Designing a minibinder for a Flavobacterium Hpt domain

The starting design is a 92-residue minibinder that lays two helices across its target, an Hpt domain-containing protein from Flavobacterium.

Target sequence: MAIHYNLAKVYAISDDDKDFVLQIVKLFVEEVPLDVKQIKEGINAKDYDHAYGYAHKINPTLSLLGMEAAHDEILQIEQWAKKQRQEKRN

Starting design: MDDDDDDIILIQIFLIKFLANVYMFLDDLIDSAKKNPDENEEFIKLFEEIEKEFIELAVSFLKGLPGGKPHEYEGKLSFYALKFLKKLLASA

In silico complex, binder last:
């Protein structure tokens, strides 16, 4: 059993349609490099709205793909950016 | 360097760990697809190209950290992220 992902949820939602699952995976892996670059750029520019938005965007797909460790990493980033965003607006 | 700078370093370590986890997901998918290479040729080609982007991003982010040495952050990296980074550094 792979410890860094679990496709059971996405297969269940798709009624075991492998082509649909592969399409979701393809979209995810194509978009993640772009989203991570946006998160880093937001952090570097202290644009925490920008960093939060992209971390929040990635979040639900990680849960769908059962990527619990990756989901925890993104959640830490998302929560941190949310906190910084509140302090900046004060 | 103030407390905000320490937080920013920690968050960038989380990004590197995230990239490492997605890389391992990709690598498993590529390995699975290679069991039927004629059927999955286009899928393998696309995913190997994307995998190279993940490696390049991870190396770029690691070089941007103070010191740029994985063992300085070892207590903050997962086992899989450290394995991934060691593989990248050995290939560089």
């Amino acid at each position: 059993m792979a410890i860094h992902y679990n496709l059971a949820k996405v297969y269940a939602i798709s009624d075991d349609d492998k082509d649909f699952v592969l399409q979701i995976v393809k979209l995810f892996v194509e978009e993640v490099p772009l989203d991570v670059k946006q998160i880093k750029e937001g952090i570097n520019a202290k644009d925490y709205d920008h960093a939060y938005g992209y971390a929040h965007k990635i979040n639900p797909t990680l849960s769908l793909l059962g990527m619990e460790a990756a989901h925890d990493e993104i959640l830490q980033i998302e929560q941190w950016a949310k906190k910084q965003r509140q302090e900046k607006r004060n | 360097m103030d407390d905000d700078d320490d937080d920013i370093i920690l968050i960038q370590i989380f990004l590197i760990k995230f990239l490492a986890n997605v890389y391992m997901f990709l690598d498993d998918l590529i390995d699975s697809a290679k069991k039927n290479p004629d059927e999955n040729e286009e899928f393998i080609k696309l995913f190997e190209e994307i995998e190279k982007e993940f490696i390049e991003l991870a190396v770029s982010f690691l070089k941007g950290l103070p010191g740029g040495k994985p063992h300085e952050y070892e207590g903050k990296l997962s086992f899989y992220a450290l394995k991934f980074l060691k593989k990248l550094l050995a290939s560089a």

The binder's first helix runs along a largely nonpolar surface, from target Trp80 to Tyr5. Its second follows the target helix bearing Val29, Pro33 and Lys37, while its third makes little contact. All structures and binding effects here are computed, not measured.

1. What does M24L do, where binder Met24 touches target His4 and hydrogen-bonds to it through the backbone? Predicted affinity rises, and this candidate becomes the running best. Leu24 keeps both interactions, so its own contacts do not explain the gain.

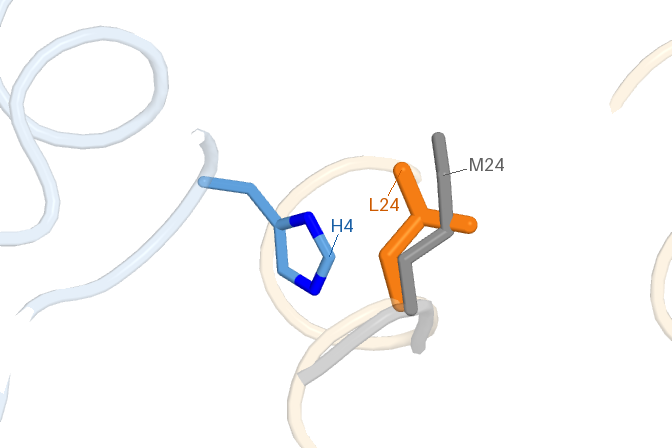
M24L beside target His4, with the old side chain gray, the new one orange and target residues blue. Here and below, any dashes link polar atoms that lie close in one sampled model; only those that persist from model to model count as bonds in the text.

2. How do D7E, N21L and F47Y fare, when binder Asp7 grazes target Trp80 and Gln84, Asn21 meets Ala69 and Ala70, and Phe47 covers Val29? Predicted affinity falls. Glu7 hydrogen-bonds to Trp80 and Leu21 keeps both alanines, but Tyr47 leaves Val29. That lost packing may contribute.

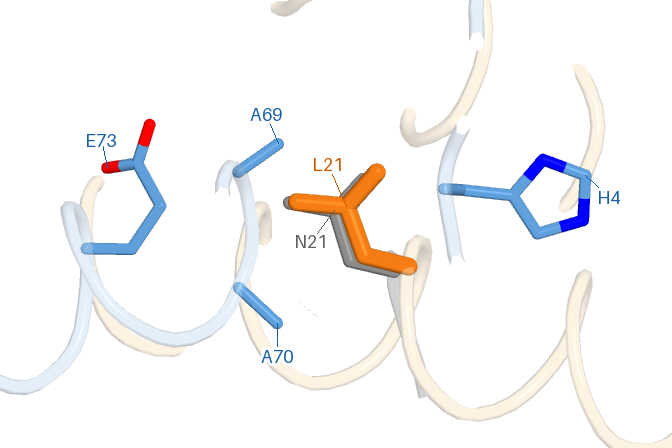
N21L near target Ala69, Ala70 and Glu73.

3. What follows from I50N, where binder Ile50 rests on target Val29 and Glu30? Predicted affinity decreases sharply. Asn50 touches only Val29, and binder Phe25 and Phe47 lose that valine. A polar amide probably suits this hydrophobic cluster poorly.

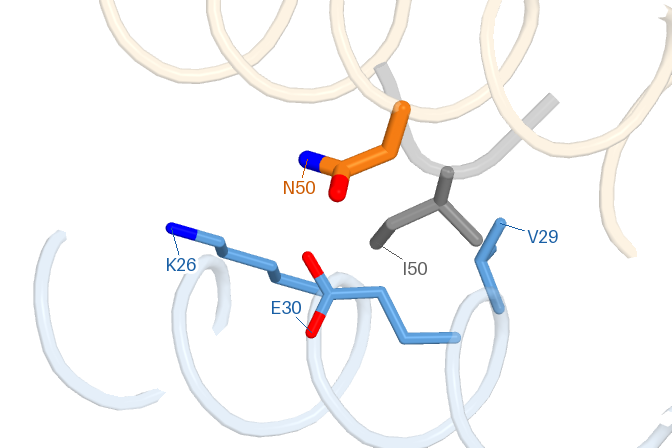
I50N near target Lys26, Val29 and Glu30, with the old binder overlaid on the new pose.

4. What about F18D, L24V and L57D? Binder Phe18 sits among target Val36, Ile58, Leu62, Ala70 and Ile74, Leu24 meets His4, and Leu57 spans Pro33, Val36 and Lys37. Predicted affinity falls steeply, and the binder cannot be placed reliably. Putting charges against nonpolar surface is a plausible cause.

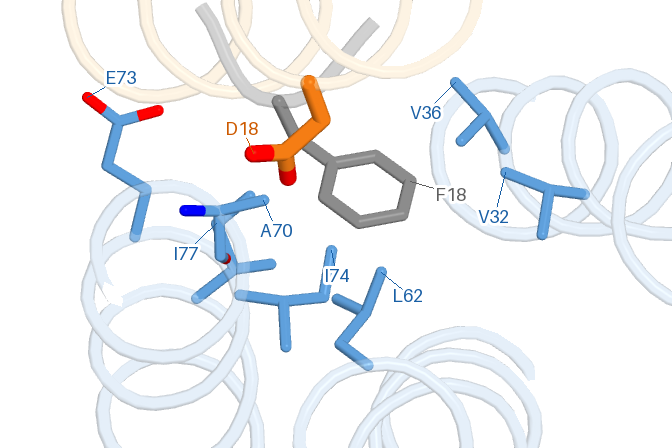
F18D near target Val36, Leu62, Ala70 and Ile74.

5. How do D7E, F54I and Y80D combine? Binder Asp7 brushes target Trp80 and Gln84, Phe54 contacts Val32 and Pro33, and binder Tyr80 has no stable partner. Predicted affinity increases, and all three changes join M24L in the running best. Glu7 lies against Trp80 and hydrogen-bonds to Gln84, Ile54 keeps Pro33, and Asp80 stays clear. Binder Gln12 also trades a hydrogen bond with target Asn44 for one with Lys40. Glutamate's reach may help, but D7E also appears in candidate 2, and no change can take sole credit.

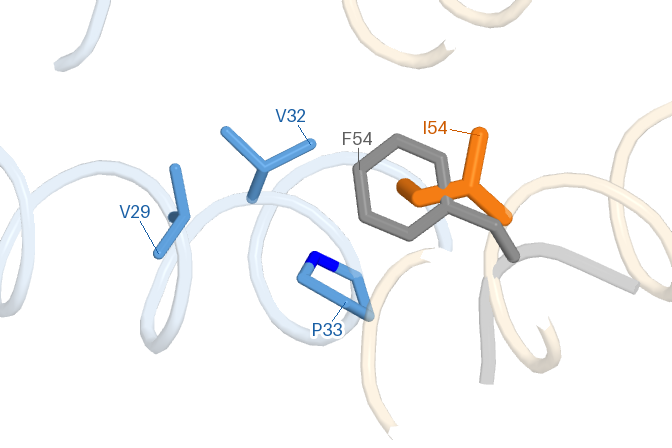
F54I near target Val29, Val32 and Pro33.

6. What comes of L10E, I11F and E53A? Binder Leu10 makes no lasting contact, Ile11 meets target Ile43, Ile77 and Trp80, and Glu53 touches Pro33 and forms a salt bridge with Lys37. Predicted affinity decreases. The binder shifts, Phe11 loses Ile43, and Ala53 cannot make the bridge. Extra bulk and a missing charge could both matter.

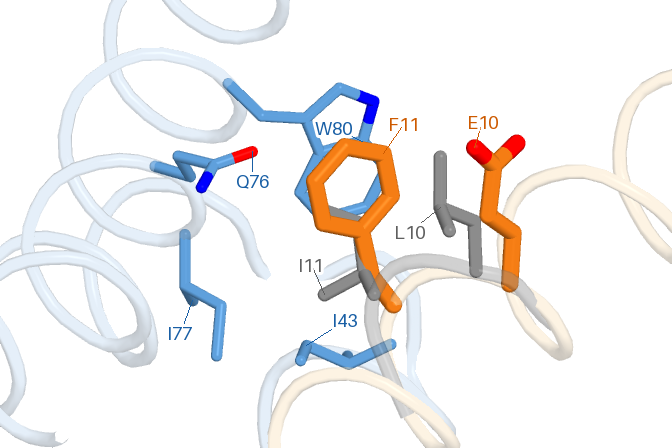
I11F and L10E near target Ile43, Ile77 and Trp80.

7. Consider L46R, I50F and F61Q: what happens when binder Leu46 (on target Lys26 and Glu30), Ile50 (on Val29, Glu30 and Pro33) and Phe61 (on Val36 and Lys40) are replaced? Predicted affinity falls a long way. Arg46 forms a salt bridge with Glu30, but Phe50 loses Pro33 and Gln61 loses Val36. The ion pair apparently cannot offset the disturbed packing.

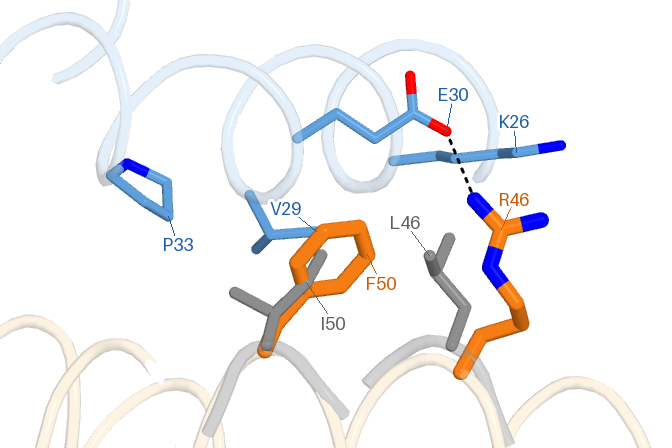
I50F and L46R near target Lys26, Val29, Glu30 and Pro33.

8. What is the effect of L15F, F18W and L24A? Binder Leu15 nestles among target Val36, Ile39, Lys40 and Ile77, Phe18 occupies its nonpolar pocket, and Leu24 by now has no regular contact. There is a large decrease in predicted affinity, and no trustworthy pose emerges. Two enlarged side chains a turn apart may crowd the interface.

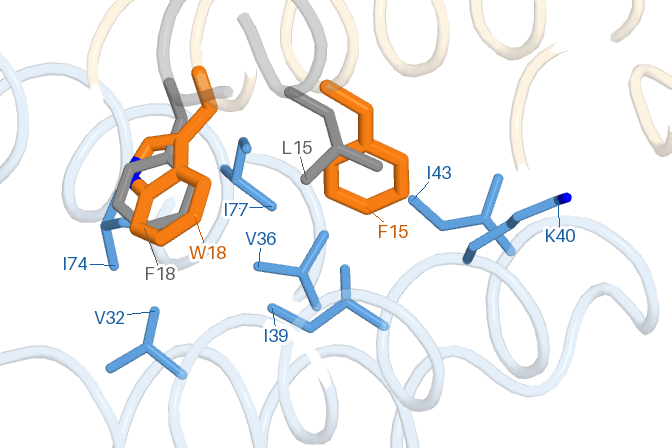
F18W and L15F near target Val36, Ile39, Ile74 and Ile77.

9. Does F84V matter, at a third-helix position with no consistent target contact? Predicted affinity is essentially unchanged, and the change is not kept. Binder Val84 also stays off the target, which probably explains the indifference.

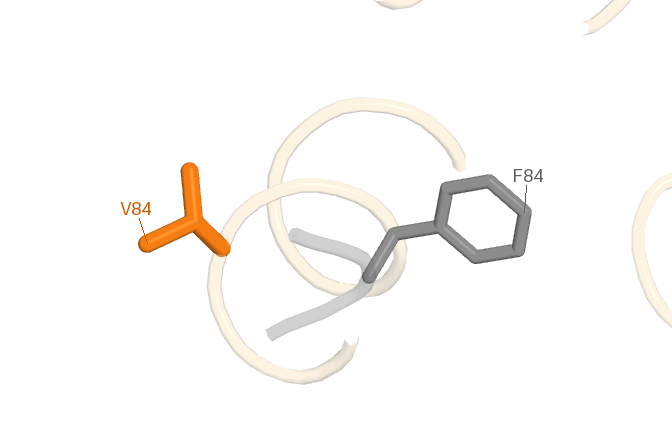
F84V, with the old binder overlaid on the new pose and no target residue near enough to draw.

10. Where do F18Y, F47M and E53P lead, with binder Phe18 in its pocket, Phe47 on target Val29, and Glu53 on Pro33 and Lys37? Predicted affinity falls. Met47 keeps Val29, but Tyr18 loses target Ile58 and Pro53 loses both partners. The hydroxyl may fit the pocket poorly, and proline may distort the helix.

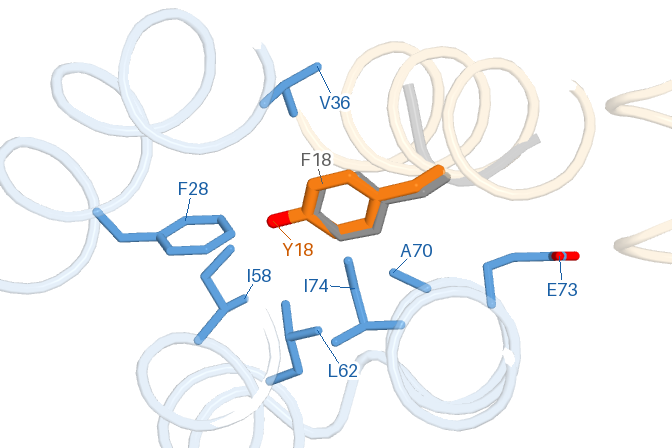
F18Y near target Val36, Ile58, Leu62 and Ile74.

11. What do F25E, F43N and F61V bring? Binder Phe25 contacts target Tyr5, Val25, Phe28, Val29, Leu65 and Met67, Phe43 meets Leu22 and Lys26, and Phe61 covers Val36 and Lys40. Predicted affinity decreases greatly. Asn43 hydrogen-bonds to Lys26, but Glu25 retains only Tyr5 and Met67, and Val61 loses Val36. A carboxylate seems ill suited to Phe25's oily surroundings, though its share is uncertain.

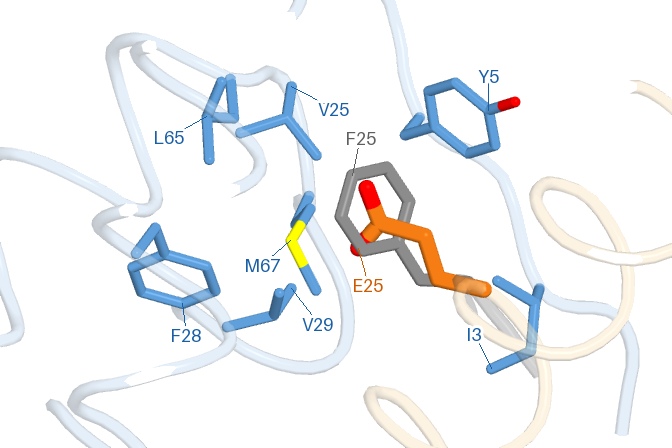
F25E near target Tyr5, Phe28, Leu65 and Met67.

12. How does the design respond to E7M, I50F and L89K? Binder Glu7 engages target Trp80 and Gln84, Ile50 lies on Val29, Glu30 and Pro33, and Leu89 is off the interface. Predicted affinity falls. Met7 loses the Gln84 hydrogen bond, Phe50 reaches target Phe28 and Val32, and binder Phe14 leaves Glu73 and Gln76. The ring at 50 may be driving the accompanying shift in pose.

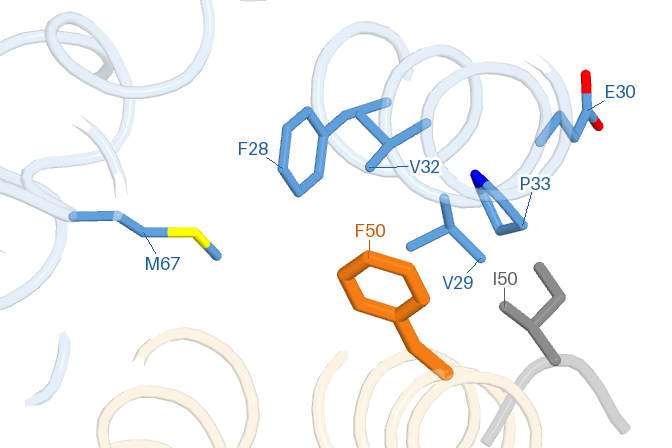
I50F near target Phe28, Val29, Val32 and Pro33.

13. What results from E7F, F14K and F18W, given binder Glu7 on target Trp80 and Gln84, Phe14 on Glu73, Gln76 and Ile77, and Phe18 in its pocket? Predicted affinity falls drastically, leaving the binding position uncertain. Candidate 8 shares this fate and F18W, which suggests, without proving, that tryptophan is too large here.

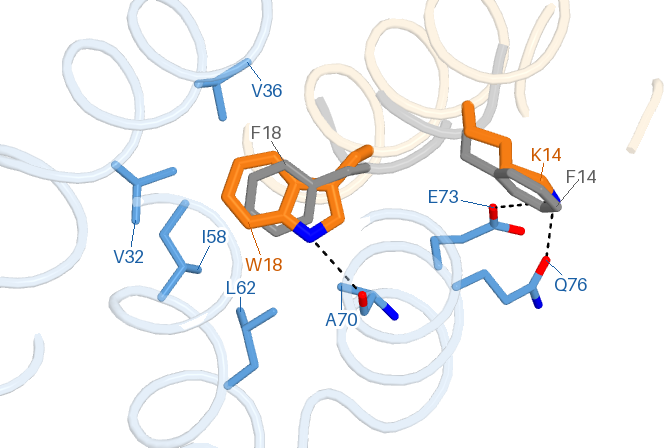
F18W and F14K near target Val36, Leu62, Glu73 and Gln76.

14. What about F61A, F79P and L89I, where only binder Phe61 touches the target, at Val36 and Lys40? A decrease in predicted affinity follows. Ala61 merely skims Lys40, so lost coverage may be responsible, although Pro79 could also disturb the binder's fold.

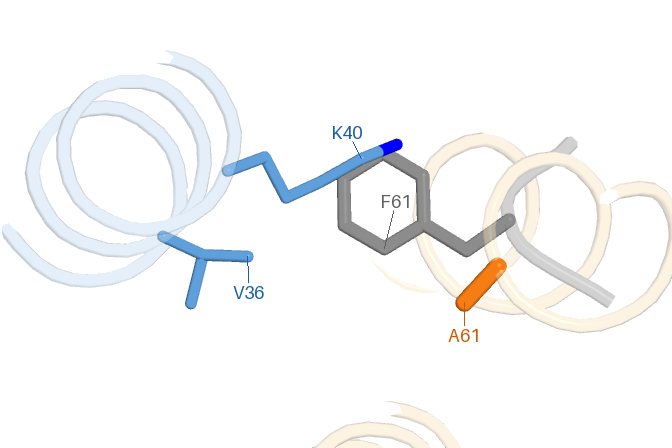
F61A near target Val36 and Lys40.

15. How do L24N, F25Y and L57F play out? Binder Leu24 has no steady partner, Phe25 sits in the patch around target Phe28, and Leu57 touches Pro33 and Lys37. Predicted affinity decreases markedly. Phe57 adds Val36, but the pose moves, and Tyr25 hydrogen-bonds to the backbone of target Leu65 while losing Tyr5, Val25, Phe28 and Val29. Satisfying the hydroxyl may draw the ring out of its patch.

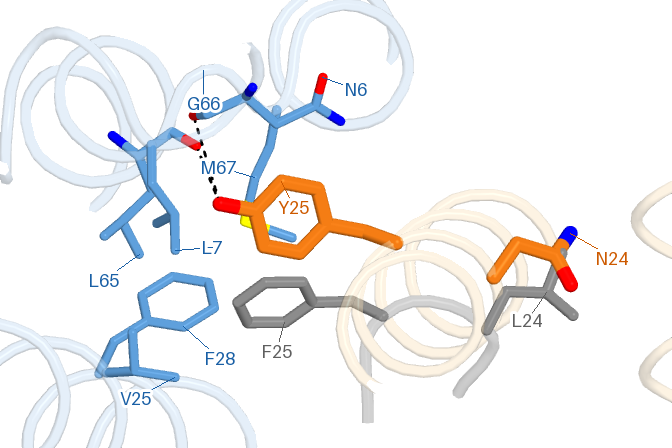
F25Y and L24N near target Phe28, Leu65 and Met67.

16. What does F18I do alone, where binder Phe18 contacts target Val36, Ile58, Leu62, Ala70 and Ile74? Predicted affinity holds about level, and the running best keeps Phe18. Ile18 reaches only Ala70, Glu73 and Ile74, while binder Lys17 gains a salt bridge with Glu73. A smaller hydrophobic residue seems tolerable, perhaps because its neighbors compensate.

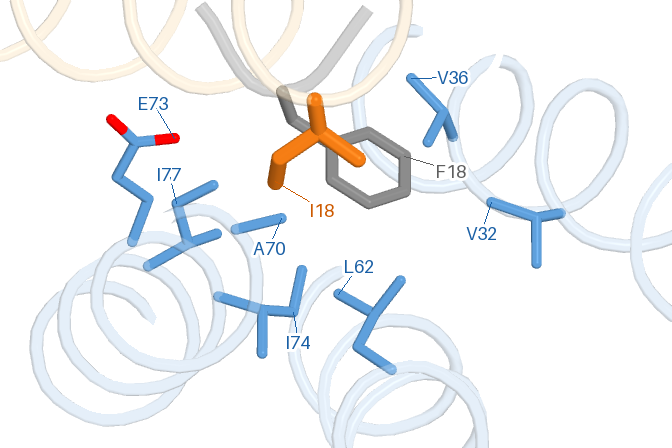
F18I near target Ala70, Glu73 and Ile74.

17. And L57S, where binder Leu57 lies over target Pro33 and Lys37? Predicted affinity falls. Ser57 holds neither, and binder Glu53 loses its salt bridge with Lys37. Leucine probably both covers this surface and steadies the lysine.

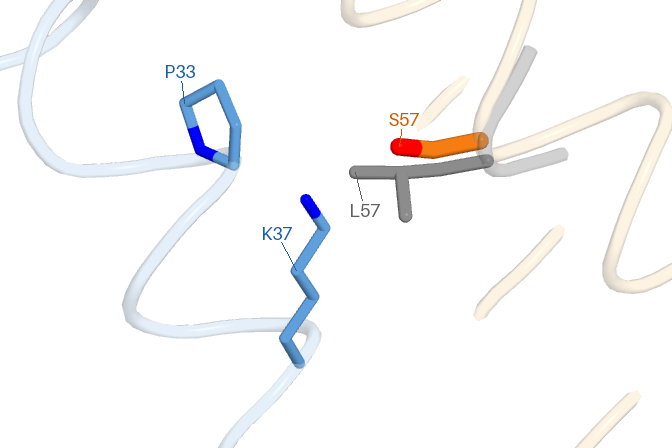
L57S near target Pro33 and Lys37.

The best design overall is candidate 5, which carries M24L, D7E, F54I and Y80D. It has higher predicted affinity than the start and a confidently modelled interface.

Final design: MDDDDDEIILIQIFLIKFLANVYLFLDDLIDSAKKNPDENEEFIKLFEEIEKEIIELAVSFLKGLPGGKPHEYEGKLSFDALKFLKKLLASA

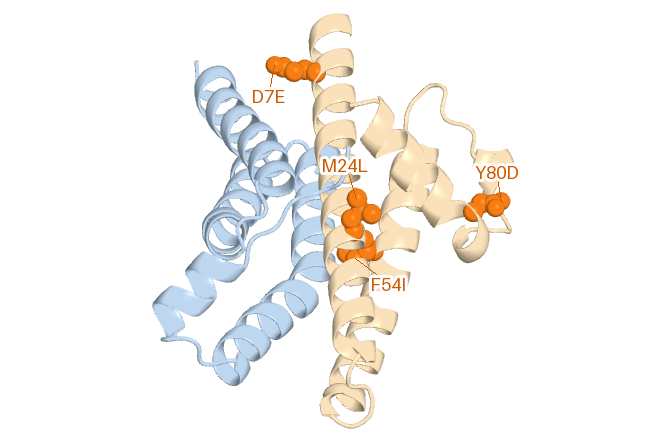
The final complex, with the target pale blue, the binder pale orange and the side chains that differ from the start as orange spheres.

For this target, the predictions favor well-fitted hydrophobic side chains along both helices. The clearest evidence, from single changes, supports binder Ile50 against target Val29, Leu57 against Pro33 and Lys37, and Leu24 over methionine. Binder position 18 accepts phenylalanine or isoleucine beside target Ala70 and Ile74.

Evidence from combined changes is less certain. It favors keeping Ile11, Phe14, Leu15, Phe25, Phe47 and Phe61 in the binder, with Glu7 reaching target Gln84 and Glu53 pairing with Lys37 at the margins. The predictions argue against polar or charged replacements in the nonpolar patches, larger rings at binder positions 18 and 50, prolines within helices, and giving up packing to gain a hydrogen bond or salt bridge.